The starting design is a nanobody (VHH) of 116 residues, modelled against the antitoxin SocA-like Panacea domain-containing protein from Eubacteriales.

Target sequence: MDIWTVADWFLKREAMDHSKLEGMVYLSYAWFYALHHQALFETPGFEALPTYIAEPRLFEKYKASGHKKLMFQGDVNVGKEMDAFLESVYRIYAPADGEALSSYLRQSAPYQKARARQGDFRIALKDMQAYYERQVQSDD

Starting nanobody: QVQLVESGGGLVQPGGRLRLSCAASGFRSEILLKQWYRQSPGTERELVAAIRSWLDKADYGDSVKGRFTISRDNAKTTVYLEMNSLKPEDTATYYCSAIGTTLDYWGRGTQVTVSS

Folding the sequences together gives this model.
Amino acid sequence: MDIWTVADWFLKREAMDHSKLEGMVYLSYAWFYALHHQALFETPGFEALPTYIAEPRLFEKYKASGHKKLMFQGDVNVGKEMDAFLESVYRIYAPADGEALSSYLRQSAPYQKARARQGDFRIALKDMQAYYERQVQSDD
Amino acid sequence: QVQLVESGGGLVQPGGRLRLSCAASGFRSEILLKQWYRQSPGTERELVAAIRSWLDKADYGDSVKGRFTISRDNAKTTVYLEMNSLKPEDTATYYCSAIGTTLDYWGRGTQVTVSS
């Protein structure tokens, strides 16, 4: 799936500011990999910015919007299984605004480790995987 | 295995109080979202209250706001619903729900009847 389809899926359900959208996309990627050991979309480049986690492609597209709420009114069709996954992510995190969601994410080990590395604030995929895999519920 | 068991339902007079409990077992990690739903015969299932492990704010359905309180005991993985000023309209089967990353878990429900 591409990152734009994931972003538009959330924006169709709720108008939200850029930092909330970034957090939703990050959490979707992180949980999808923890559950399925598959990339939700290609070449993620999540960065631990001073106040929130951002993906460079989303950041570049929406930086001119400032603090305005983003929205999408077109059609998004991701199939039944993917829709159920994204709906679960949305139900868990949607009540928070962008500041609350970002504050929560800043407390996670992948963010903190990225901030501690001088000169490179990219979230290490290995750190993200380890953190979220430990939190996966087992039905076995 | 993962289980949710509701208790505390019963018959109560209008204006009365009840406390529902939802005991969770078999979870290996923290449950991210816990909810109470209710359903009367012939109606759609209605969200009553929700609490998230990571957010210090609960959500409530409009019809119960100010009368019901959701809370939890992390040490025991139990979720509570304190119901005050009960009305005949609150008569329903109340269900506990927990959501991890991929699965909705549901309890069997407990009956609440508000009648004189």

All structures and binding outcomes here come from computation, not measurement. Residues are numbered sequentially along each chain, not by an antibody scheme.

In the binder's CDR1, Phe27 through Glu30 lie along target residues Gln135 to Ser138, while Leu32 and Leu33 rest on the helix carrying target Ile92. In CDR2, Arg52 and Trp54 hydrogen-bond to that helix's backbone. In CDR3, Thr101 and Thr102 touch target Leu35, and Asp104 forms a salt bridge with target Arg91.

Each variant edits the template, meaning the best binder design so far. Edits carry forward only when a variant becomes the new template.

## Variant 1: D59S

Would dropping D59S from the panel mean missing a better binder?

Result: Yes, it is predicted to bind better and becomes the template. Binder Asp59, in CDR2, only grazes target Pro95, and serine makes no lasting contact. The edit removes a negative charge at the rim of the interface, but the contacts do not explain the gain.

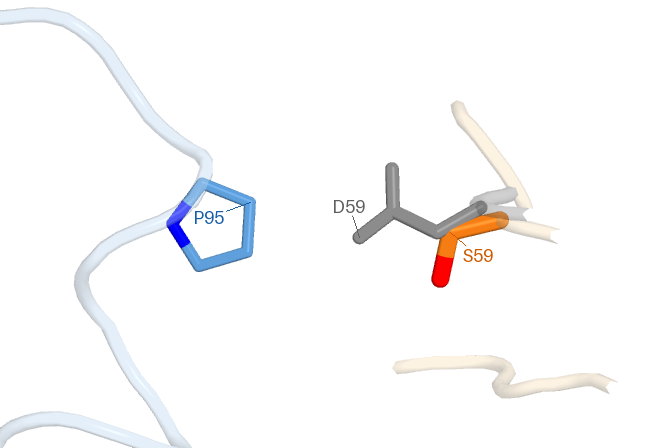
D59S beside target Pro95, with the old side chain gray, the new one orange and target residues blue. Here and below, any dashes link polar atoms that lie close in one sampled model; only those that persist from model to model count as bonds in the text.

## Variant 2: R52S

Claim: R52S binds better than the template. Agree or disagree?

Result: Disagree; predicted binding is far worse. Binder Arg52 hydrogen-bonds to the backbone of target Arg91 and Ile92 and leans on Pro95. With serine, the nanobody cannot be placed reliably, probably because so short a side chain cannot reach those backbone oxygens.

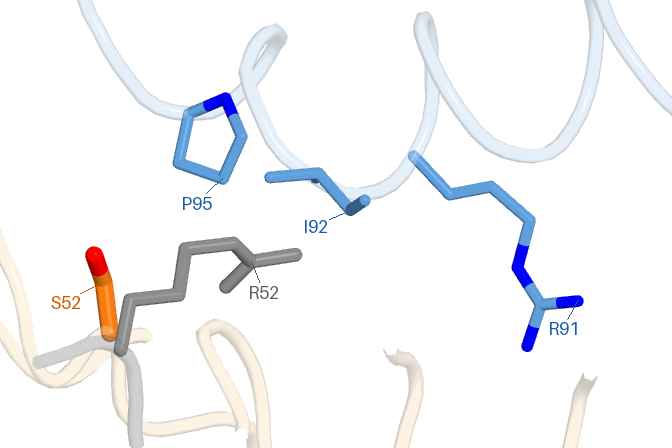
R52S with target Arg91, Ile92 and Pro95.

## Variant 3: S29T, R52L, Y105D

Does combining S29T, R52L and Y105D gain or lose affinity?

Result: It loses a great deal of predicted affinity, leaving no dependable bound structure. In the template, binder Ser29 hydrogen-bonds to target Gln135 and Gln137, and binder Tyr105 to target Asp139. Leucine cannot replace the hydrogen bonds of binder Arg52, and the new aspartate may repel target Asp139, but the effects cannot be separated.

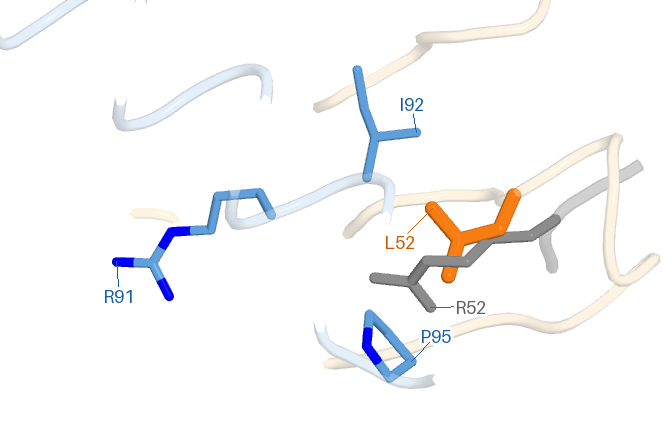
R52L with target Arg91, Ile92 and Pro95.

## Variant 4: W54L

Would W54L hurt the binder's grip?

Result: Yes, it is expected to weaken binding sharply. Binder Trp54 donates a hydrogen bond to the backbone of target Ile92 and nestles among target Tyr93, Ala96, Leu101 and Tyr104. Leucine is hydrophobic but smaller and has no side-chain donor, which may be why no convincing complex emerges.

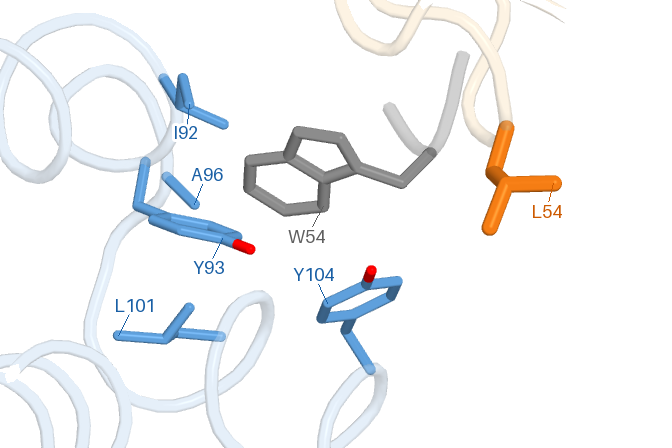
W54L, laid onto the earlier design's pose, with target Ile92, Tyr93, Ala96, Leu101 and Tyr104.

## Variant 5: W54F

Where does W54F belong: stronger binder, weaker binder or no change?

Result: A much weaker binder, by prediction. Phenylalanine keeps an aromatic ring, yet the binder's placement is again uncertain. The site seems to need tryptophan's broader ring system, its hydrogen bond to target Ile92, or both.

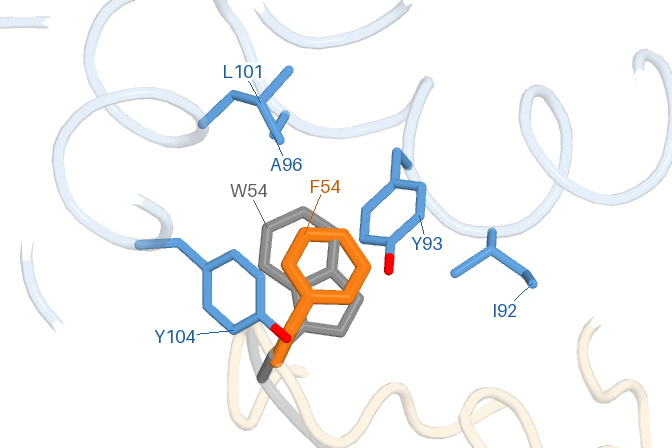
W54F with target Ile92, Tyr93, Ala96, Leu101 and Tyr104.

## Variant 6: Y105R

Would leaving out Y105R mean overlooking a better binder?

Result: No, drop it; computed binding declines steeply. Binder Tyr105, in CDR3, hydrogen-bonds to target Asp139. Arginine could in principle pair with that acid, but the variant has no trustworthy pose, so the contacts leave this large loss unexplained.

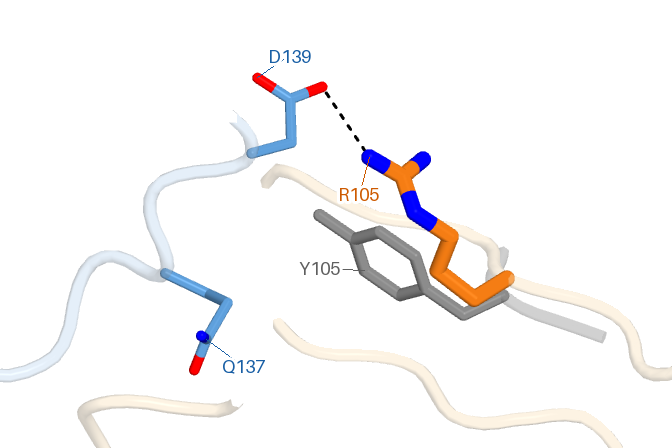
Y105R with target Gln137 and Asp139.

## Variant 7: L32F

Claim: L32F improves on the template. Agree or disagree?

Result: Disagree; it is modelled to bind far worse. Binder Leu32 fits against target Trp31 and Ile92, whereas phenylalanine yields no reliable arrangement. Both side chains are hydrophobic, so the likely problem is shape, with a larger, rigid ring crowding the site.

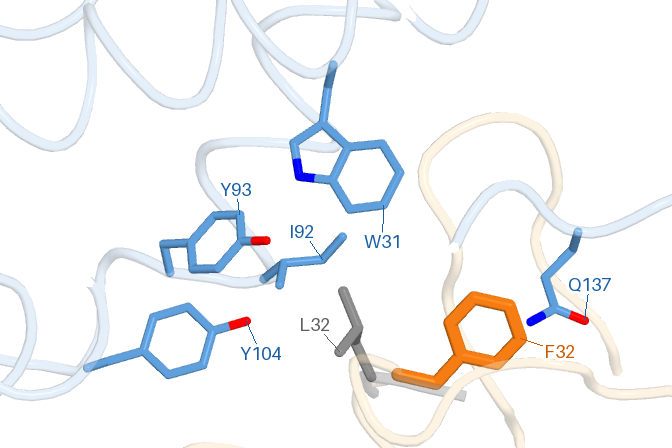
L32F with target Trp31, Ile92, Tyr93, Tyr104 and Gln137.

## Variant 8: S29L

Does S29L gain or lose affinity for the target?

Result: It loses predicted affinity heavily, and its binding position is unresolved. Binder Ser29 sits against target Gln135, hydrogen-bonding to its backbone and to target Gln137. Leucine removes the hydroxyl and adds bulk, plausibly pushing CDR1 away from this polar stretch.

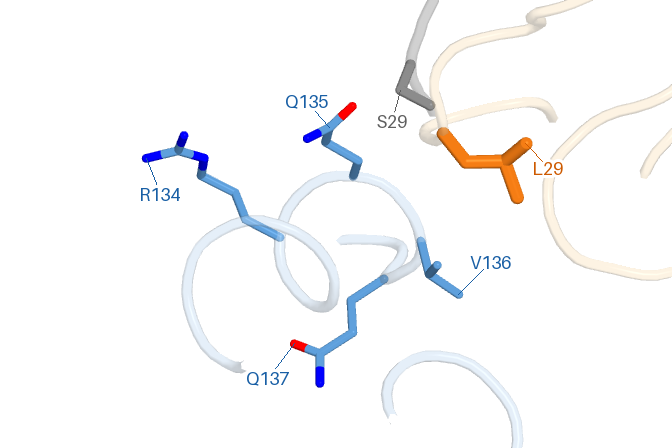
S29L with target Arg134, Gln135, Val136 and Gln137.

## Variant 9: I99Y

Would I99Y loosen the binder's hold?

Result: No, predicted binding holds about steady, and the template stays. Binder Ile99, in CDR3, only brushes target Arg91 and Ile92, while tyrosine presses against them and Ser88. However, binder Phe27 loses its packing with target Gln137, binder Thr101 leaves target Leu35, and binder Trp54 loses its hydrogen bond. Gains and losses may cancel.

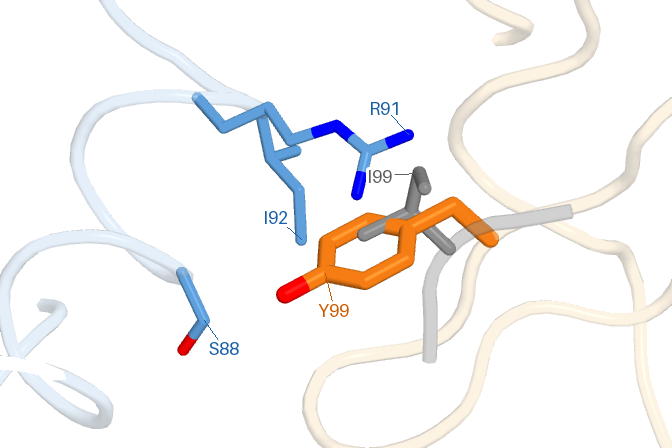
I99Y with target Ser88, Arg91 and Ile92.

## Variant 10: S29V, L33I, Y105F

Which bin fits S29V with L33I and Y105F: stronger, weaker or no change?

Result: Far weaker in the prediction, with no credible pose. Valine and phenylalanine lack the hydroxyls that binder Ser29 and Tyr105 offer the target. Isoleucine also reshapes binder position 33, where leucine rests on target Arg91 and Ile92. Any of these could contribute.

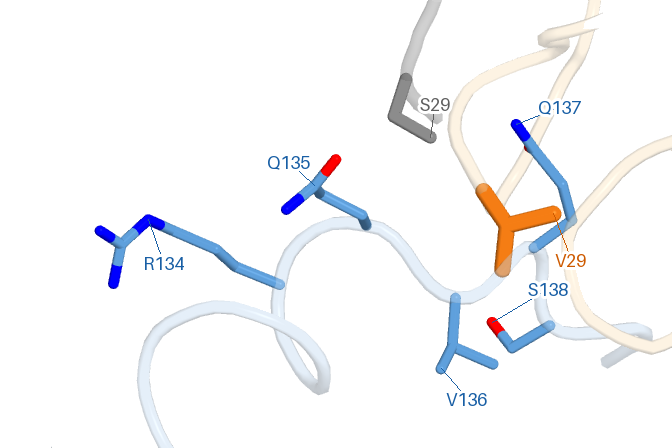
S29V, laid onto the earlier design's pose, with target Arg134 through Ser138.

## Variant 11: T101M

Would discarding T101M mean missing a better binder?

Result: Yes, keep it; predicted binding improves, making this the template. Binder Thr101 touches target Trp31 and Leu35. Methionine retains those contacts, reaches target Ser88, Val89 and Ile92, and hydrogen-bonds to Ser88 through its own backbone. Its long, flexible side chain appears to fill a largely hydrophobic hollow. Elsewhere, binder Ile31 now meets target Gln137, while binder Gln35 loses its hydrogen bond to target Arg91.

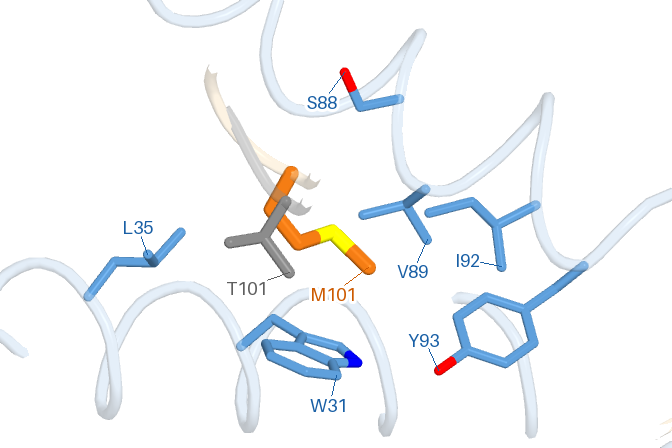
T101M with target Trp31, Leu35, Ser88, Val89, Ile92 and Tyr93.

## Variant 12: F27Y, I99D, D104E

Claim: F27Y, I99D and D104E together beat the template. Agree or disagree?

Result: Disagree; computed binding is worse. Binder Asp99 gains a salt bridge to target Arg91, but binder Glu104 lacks the one its predecessor made. In CDR1, Tyr27 loses touch with target Gln137, and Arg28 and Ser29 give up backbone hydrogen bonds along the same target stretch. Relocating the salt bridge apparently does not offset a looser CDR1.

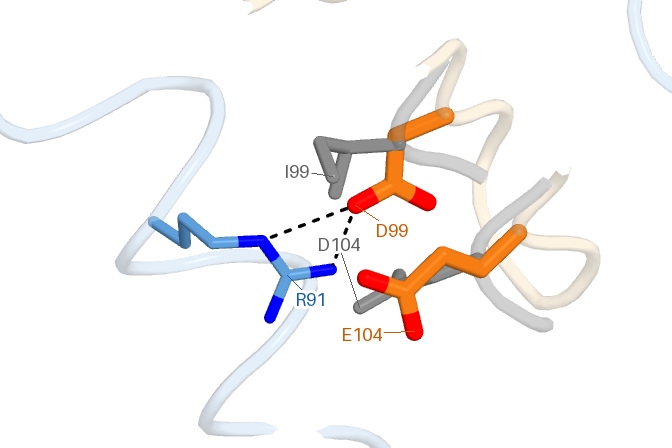
I99D and D104E with target Arg91.

## Variant 13: S29T

Does S29T alone gain or lose affinity?

Result: Neither; predicted affinity is about unchanged, so serine stays. Threonine keeps the packing and hydrogen bond with target Gln135, and its backbone still bonds to target Gln137, though its side chain does not. A small hydroxyl-bearing residue seems sufficient. This points toward the other edits in variant 3, although the template has since changed.

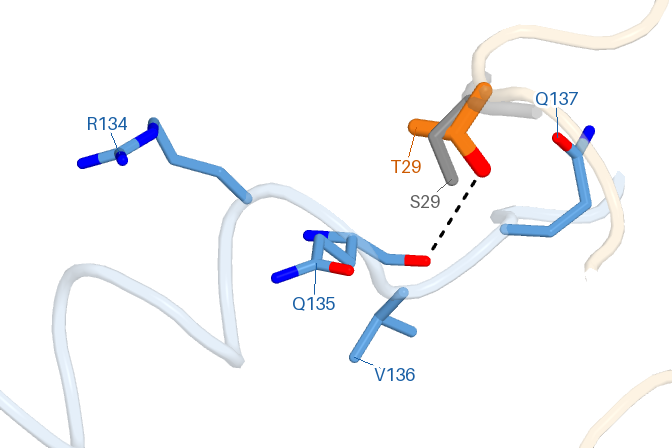
S29T with target Arg134, Gln135, Val136 and Gln137.

## Variant 14: I99L

Would I99L weaken the binder's grip?

Result: No, binding is expected to stay about level, and the template is retained. Leucine settles against target Ser88, Arg91 and Ile92, where isoleucine makes only glancing contact, and binder Gln35 regains its hydrogen bond to target Arg91. These added contacts bring no clear benefit.

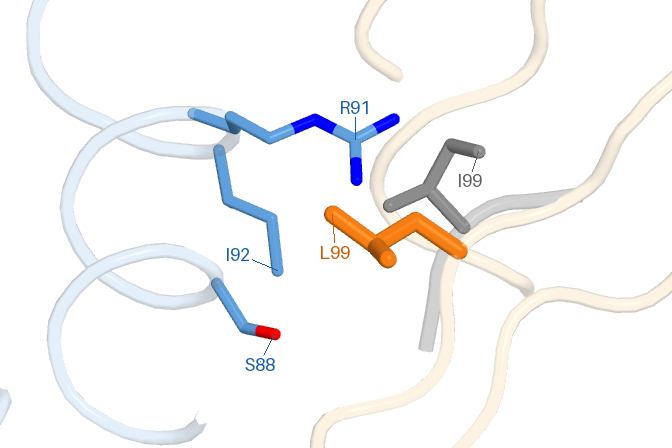
I99L with target Ser88, Arg91 and Ile92.

## Variant 15: R28N, S29F, I31K

How would you sort R28N with S29F and I31K: stronger, weaker or no change?

Result: Much weaker, as modelled, with no well-defined complex. In the template, binder Arg28, Ser29 and Ile31 all contact target Gln137, and Arg28 also reaches target Glu133, Arg134 and Val136. Bulky phenylalanine is a reasonable suspect given S29L, but this variant does not isolate it.

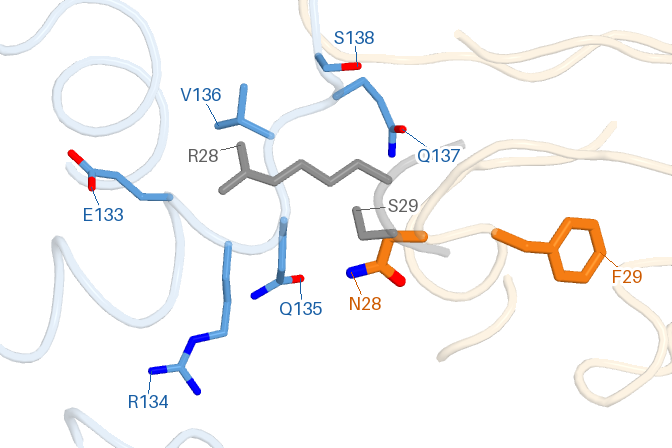
R28N and S29F, laid onto the earlier design's pose, with target Glu133 through Ser138.

## Variant 16: F27I, L55M, Y105K

Would skipping the combination of F27I, L55M and Y105K mean missing a better binder?

Result: No, drop it; predicted binding declines. Binder Tyr105 by now only skims target Gln137. Lysine there forms a salt bridge with target Asp139, and binder Thr102 gains a hydrogen bond to the backbone of target Gln137. But binder Ile27 keeps little of phenylalanine's contact with Gln137, and binder Met55 loses leucine's light touch on target Pro95 and Ala96. The lost packing may outweigh the polar gains.

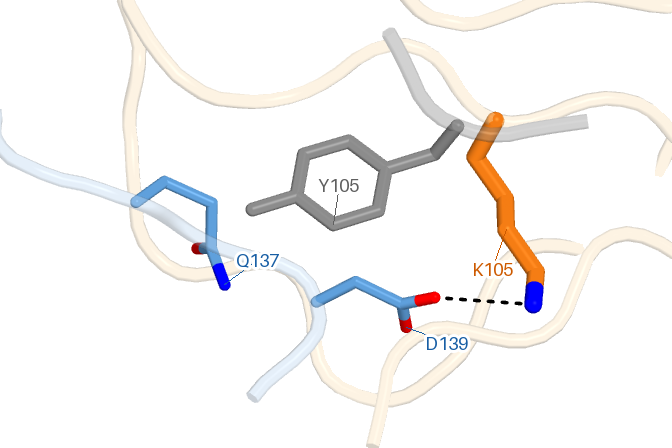
Y105K with target Gln137 and Asp139.

## Variant 17: L55Y, I99L, D104E

Claim: L55Y, I99L and D104E together make a better binder than the template. Agree or disagree?

Result: Agree; predicted binding is better, and all three edits enter the template. Binder Tyr55 lies against target Pro95 and Ala96, which leucine scarcely reaches. Binder Leu99 contacts target Ser88 and Arg91, while binder Glu104 keeps the salt bridge to Arg91 and binder Gln35 recovers its hydrogen bond there. Aromatic rings often pack well on proline, and I99L alone is neutral, so L55Y is a plausible contributor, though it is never tested alone.

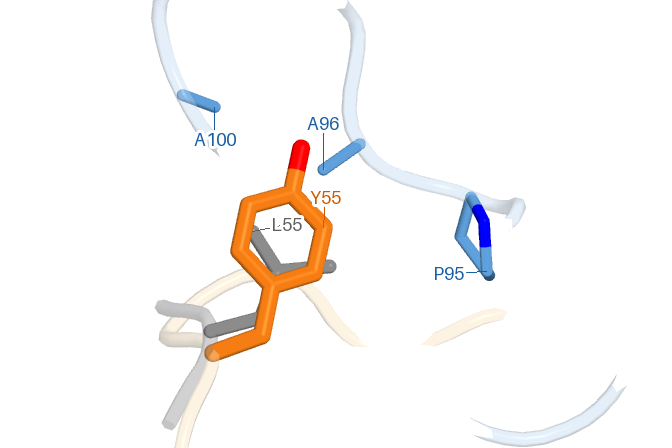
L55Y with target Pro95, Ala96 and Ala100.

## Variant 18: R28N

Does R28N alone gain or lose affinity?

Result: Neither; computed affinity is about the same, and arginine stays. Like binder Arg28, asparagine hydrogen-bonds through its backbone to target Gln137. It adds packing there and hydrogen bonds to target Val136 and Ser138, but these may merely replace bonds to water.

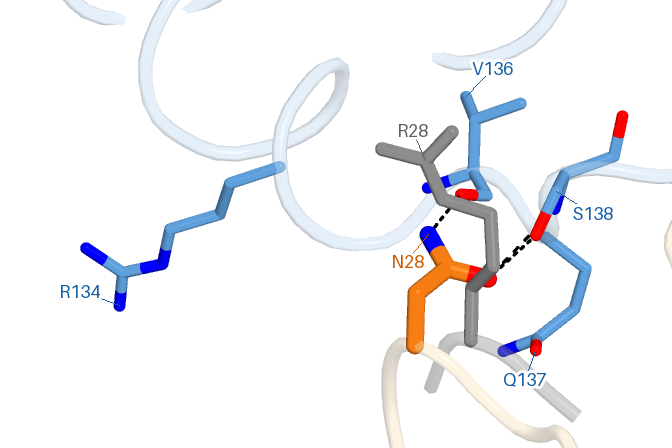
R28N with target Arg134, Val136, Gln137 and Ser138.

## The best design and what the target wants

The best design is variant 17, carrying L55Y, D59S, I99L, T101M and D104E. It is predicted to bind far better than the starting design, and its interface is modelled with confidence.

Final nanobody: QVQLVESGGGLVQPGGRLRLSCAASGFRSEILLKQWYRQSPGTERELVAAIRSWYDKASYGDSVKGRFTISRDNAKTTVYLEMNSLKPEDTATYYCSALGMTLEYWGRGTQVTVSS

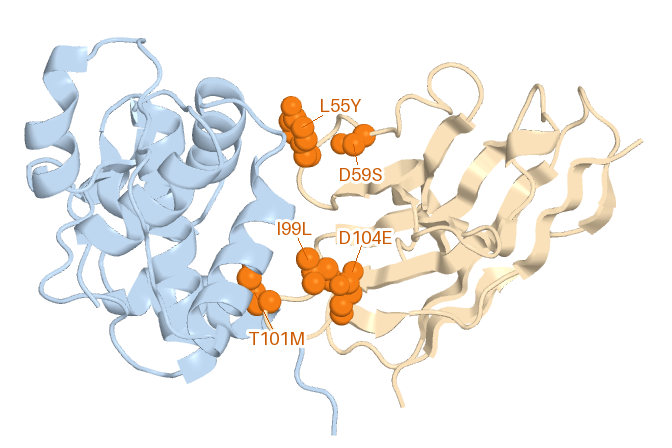
The whole final complex, with the target pale blue, the binder pale orange and side chains that differ from the start as orange spheres.

The predictions favor a binder that surrounds the helix bearing target Arg91 and Ile92. In CDR2, that means Arg52 and Trp54, which combine packing with hydrogen bonds to the target backbone. Binder Leu32 and Leu33 supply aliphatic contacts, and a long hydrophobic Met101 reaches between target Trp31, Leu35, Phe85, Val89 and Ile92. An acid at binder position 104 pairs with target Arg91. Binder Tyr55 is favored in combination with Leu99 and Glu104, and serine is preferred to aspartate at binder position 59.

Along target Gln135 to Gln137, the predictions favor serine or threonine at binder position 29, with Phe27 packed nearby. They argue against bulk at binder position 29, phenylalanine at 32, smaller residues at 52 or 54, and replacing Tyr105, since every variant that does so fares worse. Binder positions 28 and 99 tolerate some change, but extra contacts there do not by themselves improve predicted binding.